# Shaping a minibinder against a HAD hydrolase

The binder covers a surface built mostly from loops on a HAD hydrolase family protein from a Chloroflexota bacterium. Several aspartates lie there among aromatic side chains, and neighboring helical segments add both charged and nonpolar residues.

Target sequence: MPALGWIRQVRAGGDAHGGNLAFVRPLNIFFDVDGCLVSWNLHLRPYAREVLERLQERGHHVYMWSGYGARREVADKHDLWPLLAGIMGKPIFQYRQRLHLFTDIVPDFIIDDHREIVEALGGAVIKPPQEPLARDREMVRVYRRILEYEREHRRRWA

Starting binder, a helical design of 84 residues: MSEAQRRARDLVRSFREMVRAEFARSGLESESGKPASDEEVERMLEEFEPTPEFLHFLKKYLRIHGVDPSVLSDEELRRYFRER

Computed backbone of the complex, before any changes:
């Protein structure tokens, strides 16, 4: 399966197999929904499921969040619940000041198509889905950004 | 006004109601610890100036509901957002 080969290639360069995993703490990773995990037609973005599976395998807690309600129906439609630690709303202004009104969870890494919220809370900006969707590799790119963050985070604590 | 423009205006009004709820929740940060009153929320809305970054969320809301946000200018989006 092409998707499995892709995932193995991404992981083969990481420290997950040969590194000291005792210094990598579970991360709270927040994914925006519309224009991030799903296209404008509610199709799951290419590699989204595989990335969520790999993040869970690495011990991370993955959340969906949205400024347009919790978007529970997206998790139901795509059977994402086994891969999610939770779903929540998000602030659409004054992101850091108002975050606690939406969640007690402190994000370590945000994936969102809105640059300002990523700049405020940390993470990676994801480009909105573009046609043809089959060529979309943004989920792979942000997964690599998370792996890079893991390595930088481990150094700081070690 | 075109049908698409009227739909866009109606969605901007729906989005304003979502923002109103967020302003009401701002009262939970005040000394009262209670949602802001309708009067306080209206004042916050009157004083709120939508940035281009904020309009990004509004345009995304229109797109999610099947409306091309380009049917309204940024100025029209701000105007309709501030009405009522």
């Amino acid at each position: 399966m092409p998707a499995l080969g892709w995932i193995r290639q991404v992981r083969a360069g990481g420290d997950a197999h040969g590194g000291n995993l005792a210094f990598v703490r579970p991360l709270n990773i927040f994914f925006d929904v519309d224009g991030c995990l799903v296209s404008w037609n509610l199709h799951l973005r290419p590699y989204a499921r595989e990335v969520l599976e790999r993040l869970q395998e690495r011990g991370h807690h993955v959340y969906m969040w949205s400024g347009y309600g919790a978007r529970r129906e997206v998790a139901d439609k795509h059977d994402l619940w086994p891969l999610l630690a939770g779903i929540m709303g998000k602030p659409i202004f004054q992101y850091r000041q108002r975050l606690h009104l939406f969640t007690d969870i402190v994000p370590d890494f945000i994936i969102d198509d809105h640059r300002e919220i990523v700049e405020a809370l940390g993470g990676a900006v994801i480009k909105p889905p573009q046609e043809p969707l089959a060529r979309d590799r943004e989920m792979v790119r942000v997964y690599r950004r998370i792996l890079e963050y893991e390595r930088e985070h481990r150094r700081r604590w070690a | 006004m075109s049908e698409a423009q009227r739909r866009a205006r109606d969605l901007v009004r729906s989005f304003r109601e979502m923002v109103r709820a967020e302003f009401a929740r701002s009262g939970l940060e005040s000394e009262s610890g209670k949602p802001a009153s309708d009067e306080e929320v209206e004042r916050m809305l009157e004083e709120f100036e939508p940035t281009p970054e904020f309009l990004h969320f509004l345009k995304k809301y229109l797109r999610i509901h099947g409306v091309d946000p380009s049917v309204l200018s940024d100025e029209e989006l701000r105007r309709y957002f501030r009405e009522r």

All structures and binding changes here are computed rather than measured, and reflect how a prediction model judges each variant's interface. Each step alters the template, meaning the best design so far, and its substitutions are carried forward only if they improve on it. Substitutions are always in the binder, and target residues are identified as such.

## Step 1: R25K+S26P

Problem: In helix 1, R25 grazes target L101 and F102, while S26 just reaches target R98. What does R25K+S26P do?

Solution: The pair is predicted to be neutral, so the template stays. Neither new residue keeps a steady hold on the target, and the faint original contacts probably contribute little.

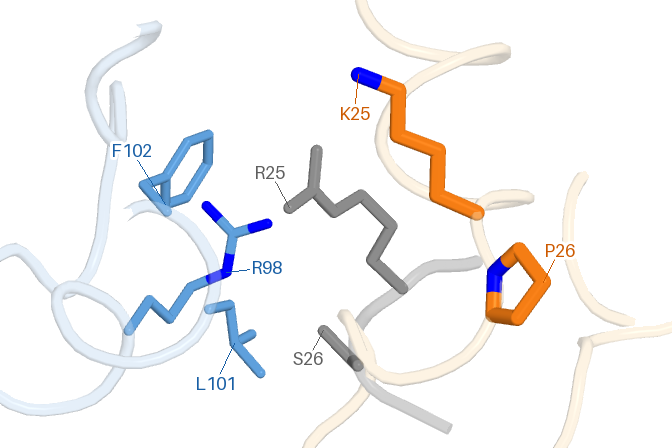
R25K+S26P is shown with old side chains in gray, new ones in orange, and target R98, L101 and F102 in blue. These views use one predicted model apiece and draw its polar contacts as dashes; the discussion ignores those that don't recur across predictions.

## Step 2: F15K

Problem: F15, in helix 1, rests against target Y68 and I92. How does F15K fare?

Solution: Computed binding goes down, and the binder can no longer be placed reliably. A charged, flexible lysine is probably a poor replacement for a ring beside these largely nonpolar side chains.

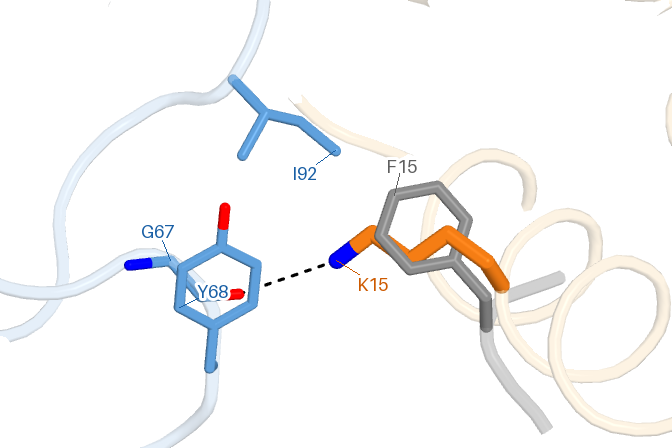
F15K appears beside target G67, Y68 and I92.

## Step 3: K60R

Problem: K60, in helix 3, forms salt bridges with target D32 and D113. It also hydrogen-bonds to the backbone of target D34 and lies against that residue and target W40 and Y68. What follows from K60R?

Solution: Predicted affinity is far lower, with no dependable binding pose. Arginine keeps the positive charge, so shape is the likely issue: its broad guanidinium group may not fit where lysine's compact amine meets several partners at once.

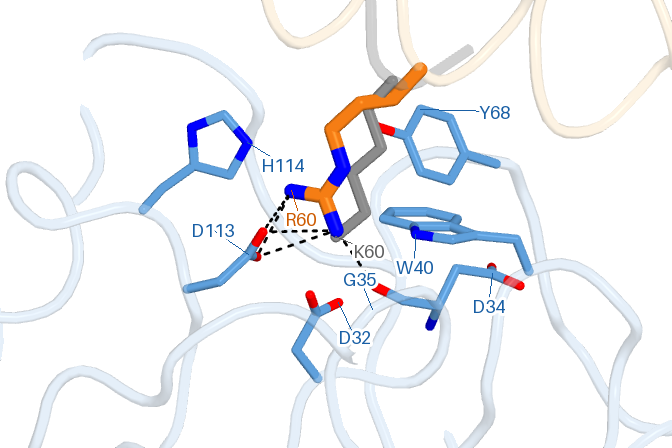
K60R is drawn among target D32, D34, W40, Y68 and D113.

## Step 4: F57H

Problem: F57, in helix 3, contacts target K90, I92, Y95 and H114, and its backbone hydrogen-bonds to target Y68. What happens with F57H?

Solution: Computed binding is about the same, and F57 stays. Histidine hydrogen-bonds to target Y68, Y95 and the I92 backbone while touching target Y68, I92 and H114. These polar bonds may compensate for its smaller, less hydrophobic ring.

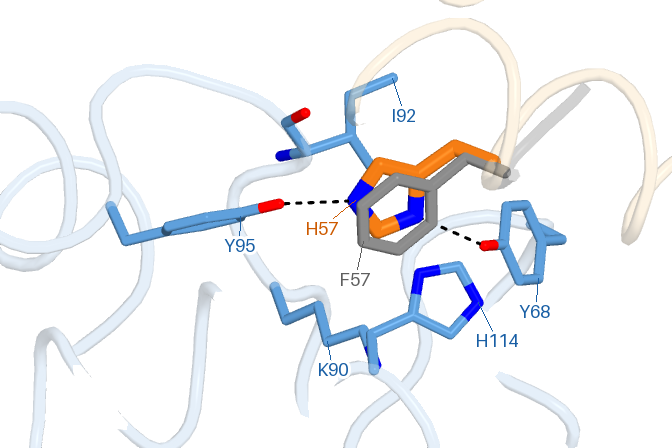
F57H is shown with target Y68, K90, I92, Y95 and H114.

## Step 5: E22Q+R63Y

Problem: E22, in helix 1, makes a salt bridge and a backbone hydrogen bond with target R98 and touches target F102. R63, in helix 3, leans on target W40. How does E22Q+R63Y compare?

Solution: The calculation has no clear preference, so neither is kept. Q22 hydrogen-bonds to target R98 and the backbones of target K90 and I92, perhaps offsetting the lost salt bridge. Y63 preserves the contact with target W40.

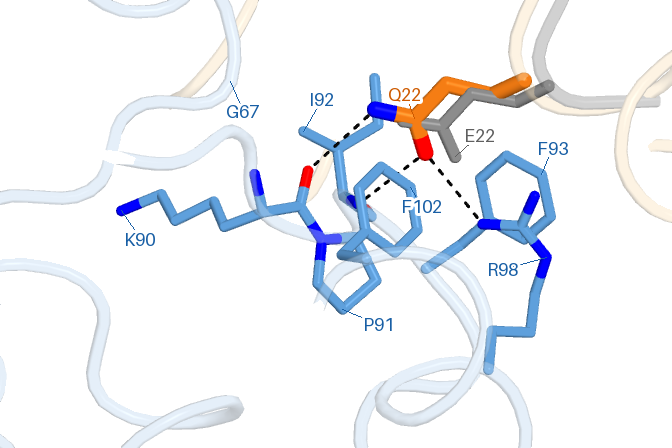
E22Q is shown near target K90, I92, F93, R98 and F102.

## Step 6: S26D

Problem: S26, in helix 1, only brushes target R98. What is the effect of S26D?

Solution: Predicted affinity is essentially unchanged, as is the template. D26 forms a salt bridge with target R98, but the cost of drawing both charges away from water may cancel their attraction.

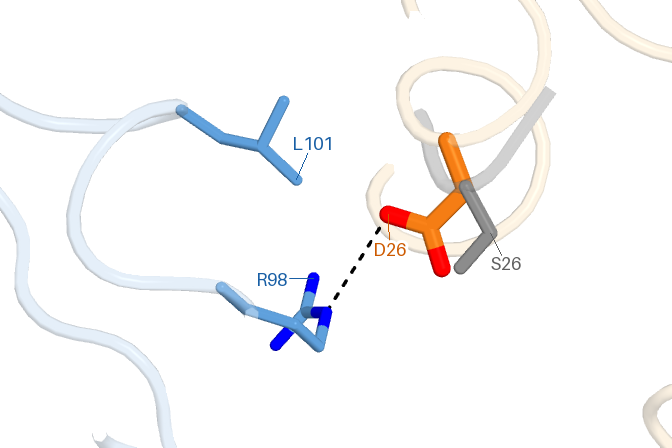
S26D appears with target R98 and L101.

## Step 7: E22Q+E53I

Problem: E22 pairs with target R98 and touches target F102. E53, in helix 3, lies against target H114 and the similarly charged target E116. What does E22Q+E53I do?

Solution: The combination is predicted to be neutral and is set aside. Q22 touches target I92 and F102, and I53 touches target Y95 and H114. Losing an attraction may balance losing a repulsion, though the two effects cannot be separated here.

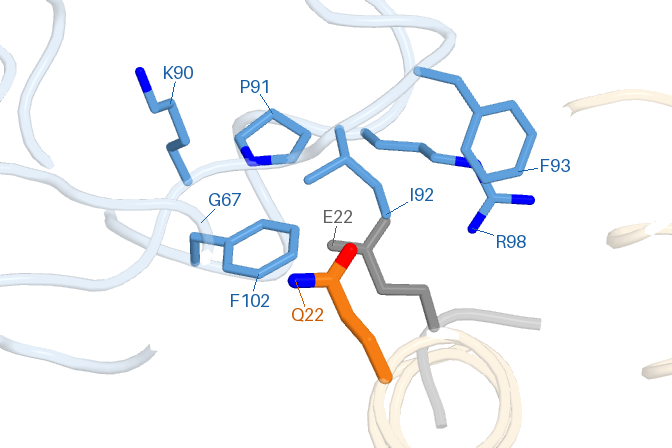
E22Q is drawn with target I92, F93, R98 and F102.

## Step 8: E53S

Problem: E53 still sits against target H114 and E116. How does E53S fare alone?

Solution: It is predicted to strengthen binding, and E53S enters the template. S53 hydrogen-bonds to target Y95, H114 and E116. Serine probably both relieves the repulsion between glutamates and supplies a well-placed hydroxyl, which isoleucine cannot offer.

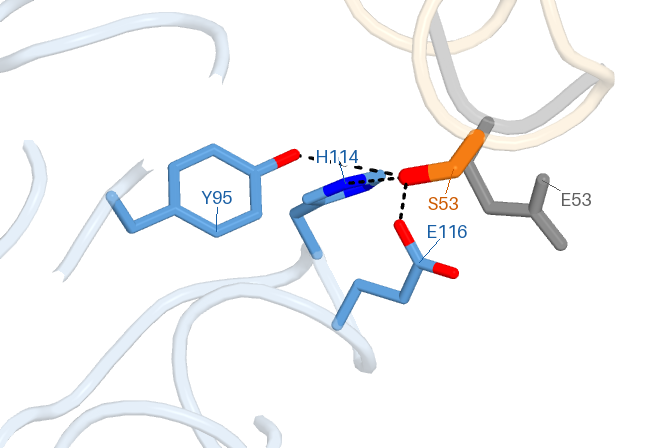
E53S is shown beside target Y95, H114 and E116.

## Step 9: F57Y

Problem: In the new template, F57 contacts target I92, Y95 and H114 and keeps its backbone bond to target Y68. What follows from F57Y?

Solution: Computed binding holds level, so F57 remains. Tyrosine retains those contacts and adds a hydrogen bond to target Y95, while binder E22 and S26 each lose a contact. Together with histidine, this suggests that a ring matters more than its polar groups.

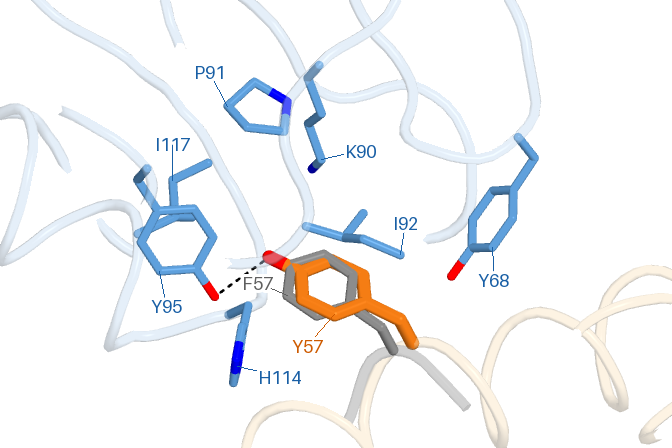
F57Y appears among target Y68, I92, Y95 and H114.

## Step 10: T51S

Problem: T51 lies in the loop before helix 3 and has no lasting contact with the target. What does T51S change?

Solution: Predicted affinity hardly moves, and the template stands. Serine also stays clear of the target, so the missing methyl group seems unimportant.

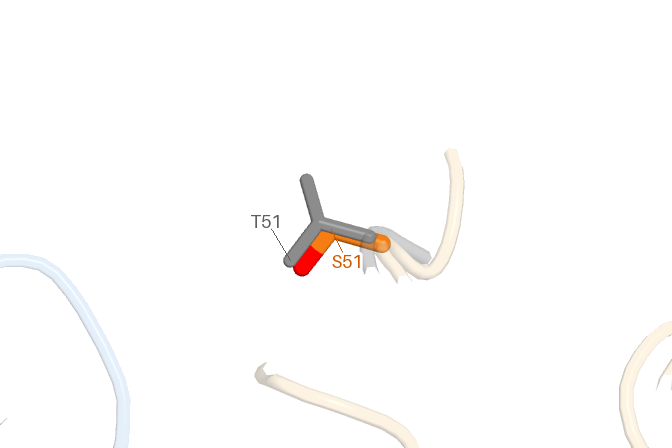
T51S is shown with no target residue near enough to draw.

## Step 11: R79D

Problem: R79, in helix 4, has no regular partner on the target. How does the charge reversal R79D fare?

Solution: It is predicted to be neutral and is not retained. D79 finds no partner either, and is probably too distant for its charge to matter much.

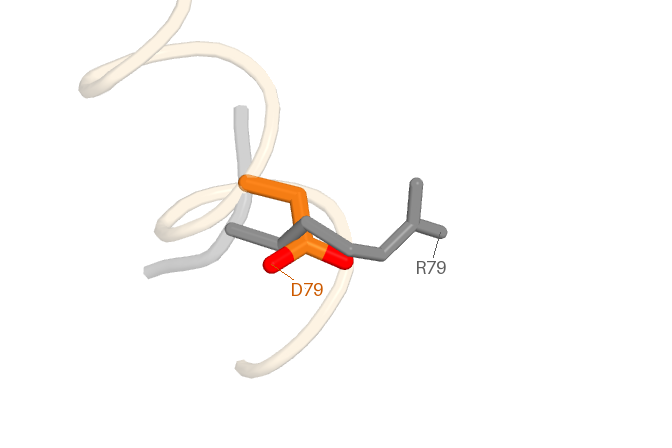
R79D appears without any target residue in drawing range.

## Step 12: K60Y

Problem: K60 bridges target D32 and D113, contacts target D34, W40 and Y68, and now lies near the positive target K90. What happens with K60Y?

Solution: The calculation strongly disfavors it and yields no trustworthy pose. Tyrosine cannot form the salt bridges. Taken with K60R, this suggests that the site needs both lysine's charge and its slim shape.

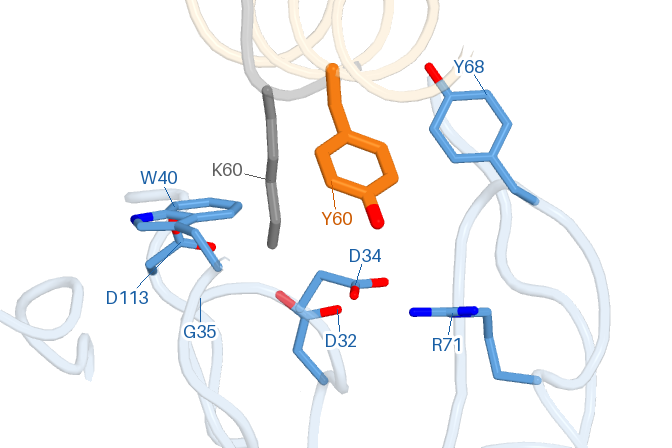
K60Y is drawn with target D32, D34, W40, Y68 and D113.

## Step 13: F15I

Problem: In this template, F15 only skims target Y68 and I92. What is the effect of F15I?

Solution: It is predicted to weaken binding. I15 makes no stable target contact, and contacts shift elsewhere, with binder H56 leaving target D113 and binder F57 leaving target Y95. Since lysine is also disfavored, the phenylalanine ring may help seat the binder in a way that hydrophobicity alone cannot.

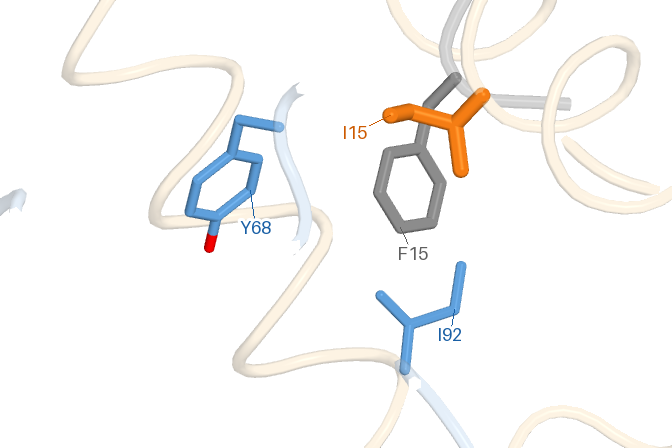
F15I is shown near target Y68 and I92.

## Step 14: R63N

Problem: R63, in helix 3, rests on target W40. How does R63N compare?

Solution: Predicted affinity is lower. N63 still touches target W40, so the contacts do not explain the drop. Arginine and the tyrosine of step 5 may simply cover the tryptophan ring better than short asparagine does.

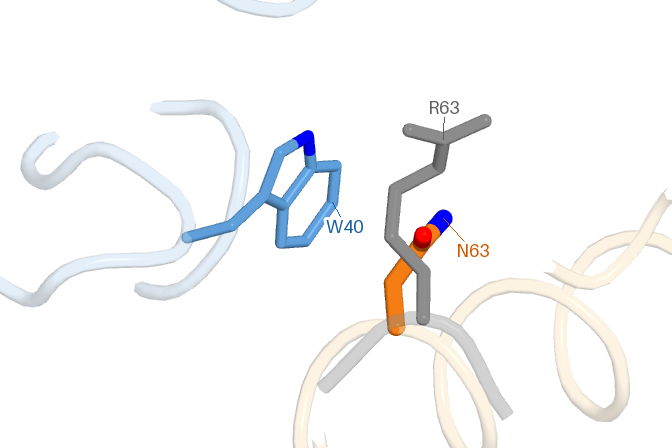
R63N appears beside target W40.

## Step 15: I64E

Problem: I64, in helix 3, nestles against target D34, W40 and Y68. What does I64E do?

Solution: Computed binding falls sharply, and the binder's placement becomes uncertain. Glutamate would put a negative charge beside target D34 and remove nonpolar packing against two rings, both plausible penalties.

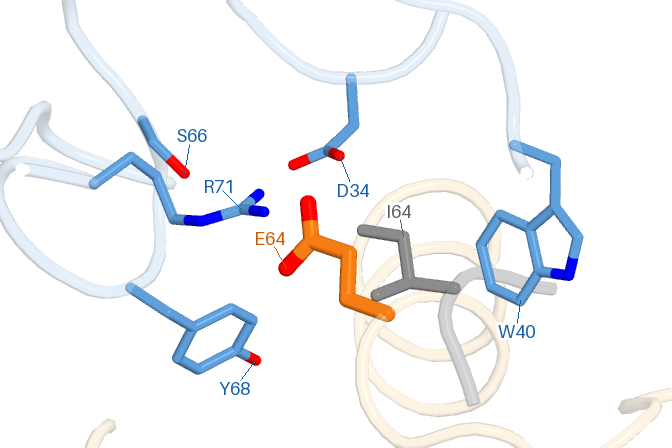
I64E is drawn among target D34, W40 and Y68.

## Step 16: E29N+F57D

Problem: E29, in helix 1, hydrogen-bonds to target H100 and touches target L101. F57 engages target Y68, I92, Y95 and H114. What follows from E29N+F57D?

Solution: The pair is predicted to be strongly deleterious. N29 loses steady contact, and D57 scarcely reaches target Y68 and H114. Removing the ring is a likely cause, since other rings are tolerated at 57, but E29N may contribute.

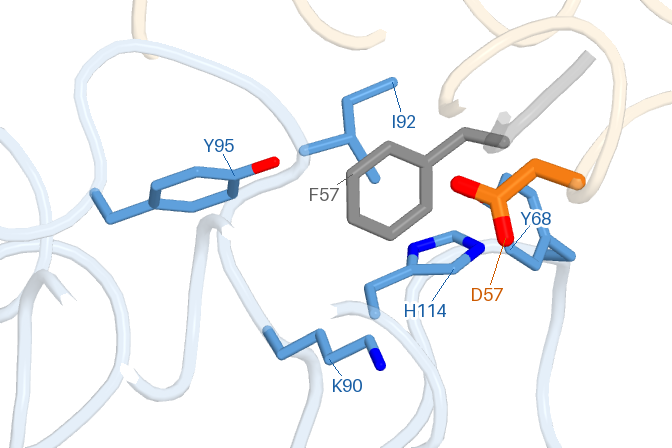
F57D is shown with target Y68, K90, I92, Y95 and H114.

## Step 17: A36Y+F54L

Problem: A36 sits in a loop without a consistent target contact, and F54, in helix 3, touches target I92. How does A36Y+F54L fare?

Solution: Predicted affinity is much higher, and both substitutions join the template. Their own contacts do not explain this: Y36 just grazes target L101, and L54 has no steady partner. Elsewhere, binder V19 and F23 gain contact with target I92 and binder S26 with target L101, while binder E22 loses its salt bridge. Helix 1 may settle more favorably on the nonpolar patch, but neither substitution can be credited alone.

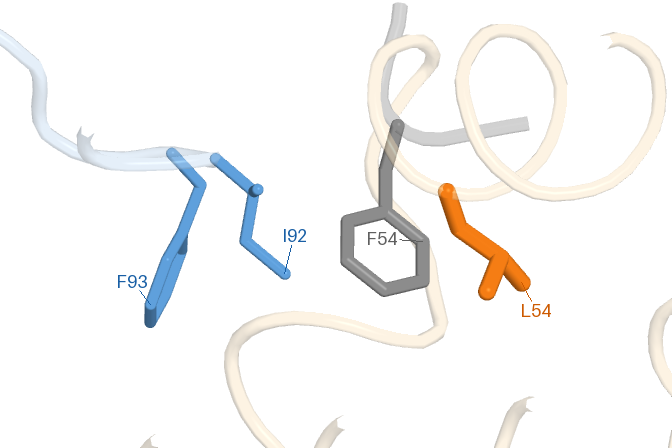
F54L appears near target I92 and F93.

## Step 18: V19F

Problem: V19, in helix 1, now lies against target I92. What happens with V19F?

Solution: Computed binding goes down steeply, so V19 stays. F19 still touches target I92, but binder F23 leaves target I92 and F93 for target L101. The larger side chain probably pushes helix 1 out of its close fit.

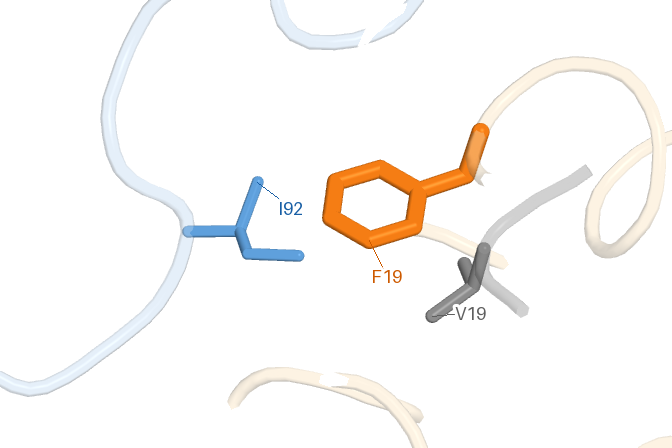
V19F is shown beside target I92.

## What this target wants from a binder

The best design carries A36Y+E53S+F54L. Its interface is modelled with confidence, and its predicted binding is far stronger than that of the start.

Final sequence: MSEAQRRARDLVRSFREMVRAEFARSGLESESGKPYSDEEVERMLEEFEPTPSLLHFLKKYLRIHGVDPSVLSDEELRRYFRER

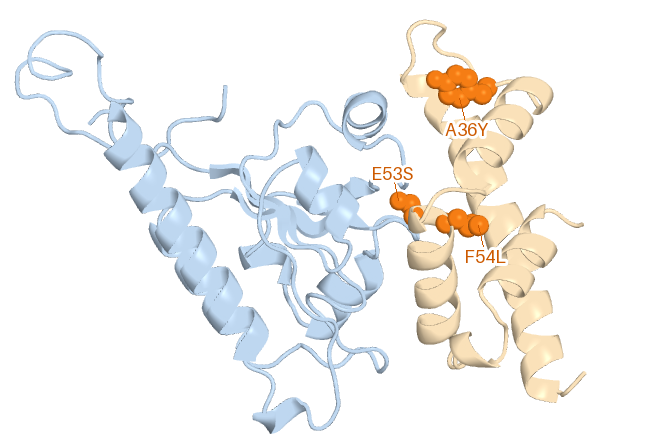
The final complex shows the target in pale blue and the binder in pale orange, with side chains that differ from the start as orange spheres.

The predictions favor an interface anchored by helix 3. They call for lysine at 60 to meet target D32 and D113, and nonpolar isoleucine at 64 against target W40 and Y68. Position 57 accepts phenylalanine, tyrosine or histidine, and position 63 appears to need a large side chain over target W40. At 53, a small hydrogen-bonding serine suits target Y95, H114 and E116.

On helix 1, the predictions favor keeping phenylalanine at 15 and compact valine at 19, with binder F23 covering target I92 and F93. Tyrosine at 36 and leucine at 54 are favored as a pair.

The calculations argue against replacing binder K60, placing an acid at 64 or probably at 57, shortening 63 to asparagine, and enlarging 19 to phenylalanine. An extra salt bridge at 26 or hydrogen bond at 57 brings no clear predicted gain, so a new contact should be judged alongside the fit of the whole interface.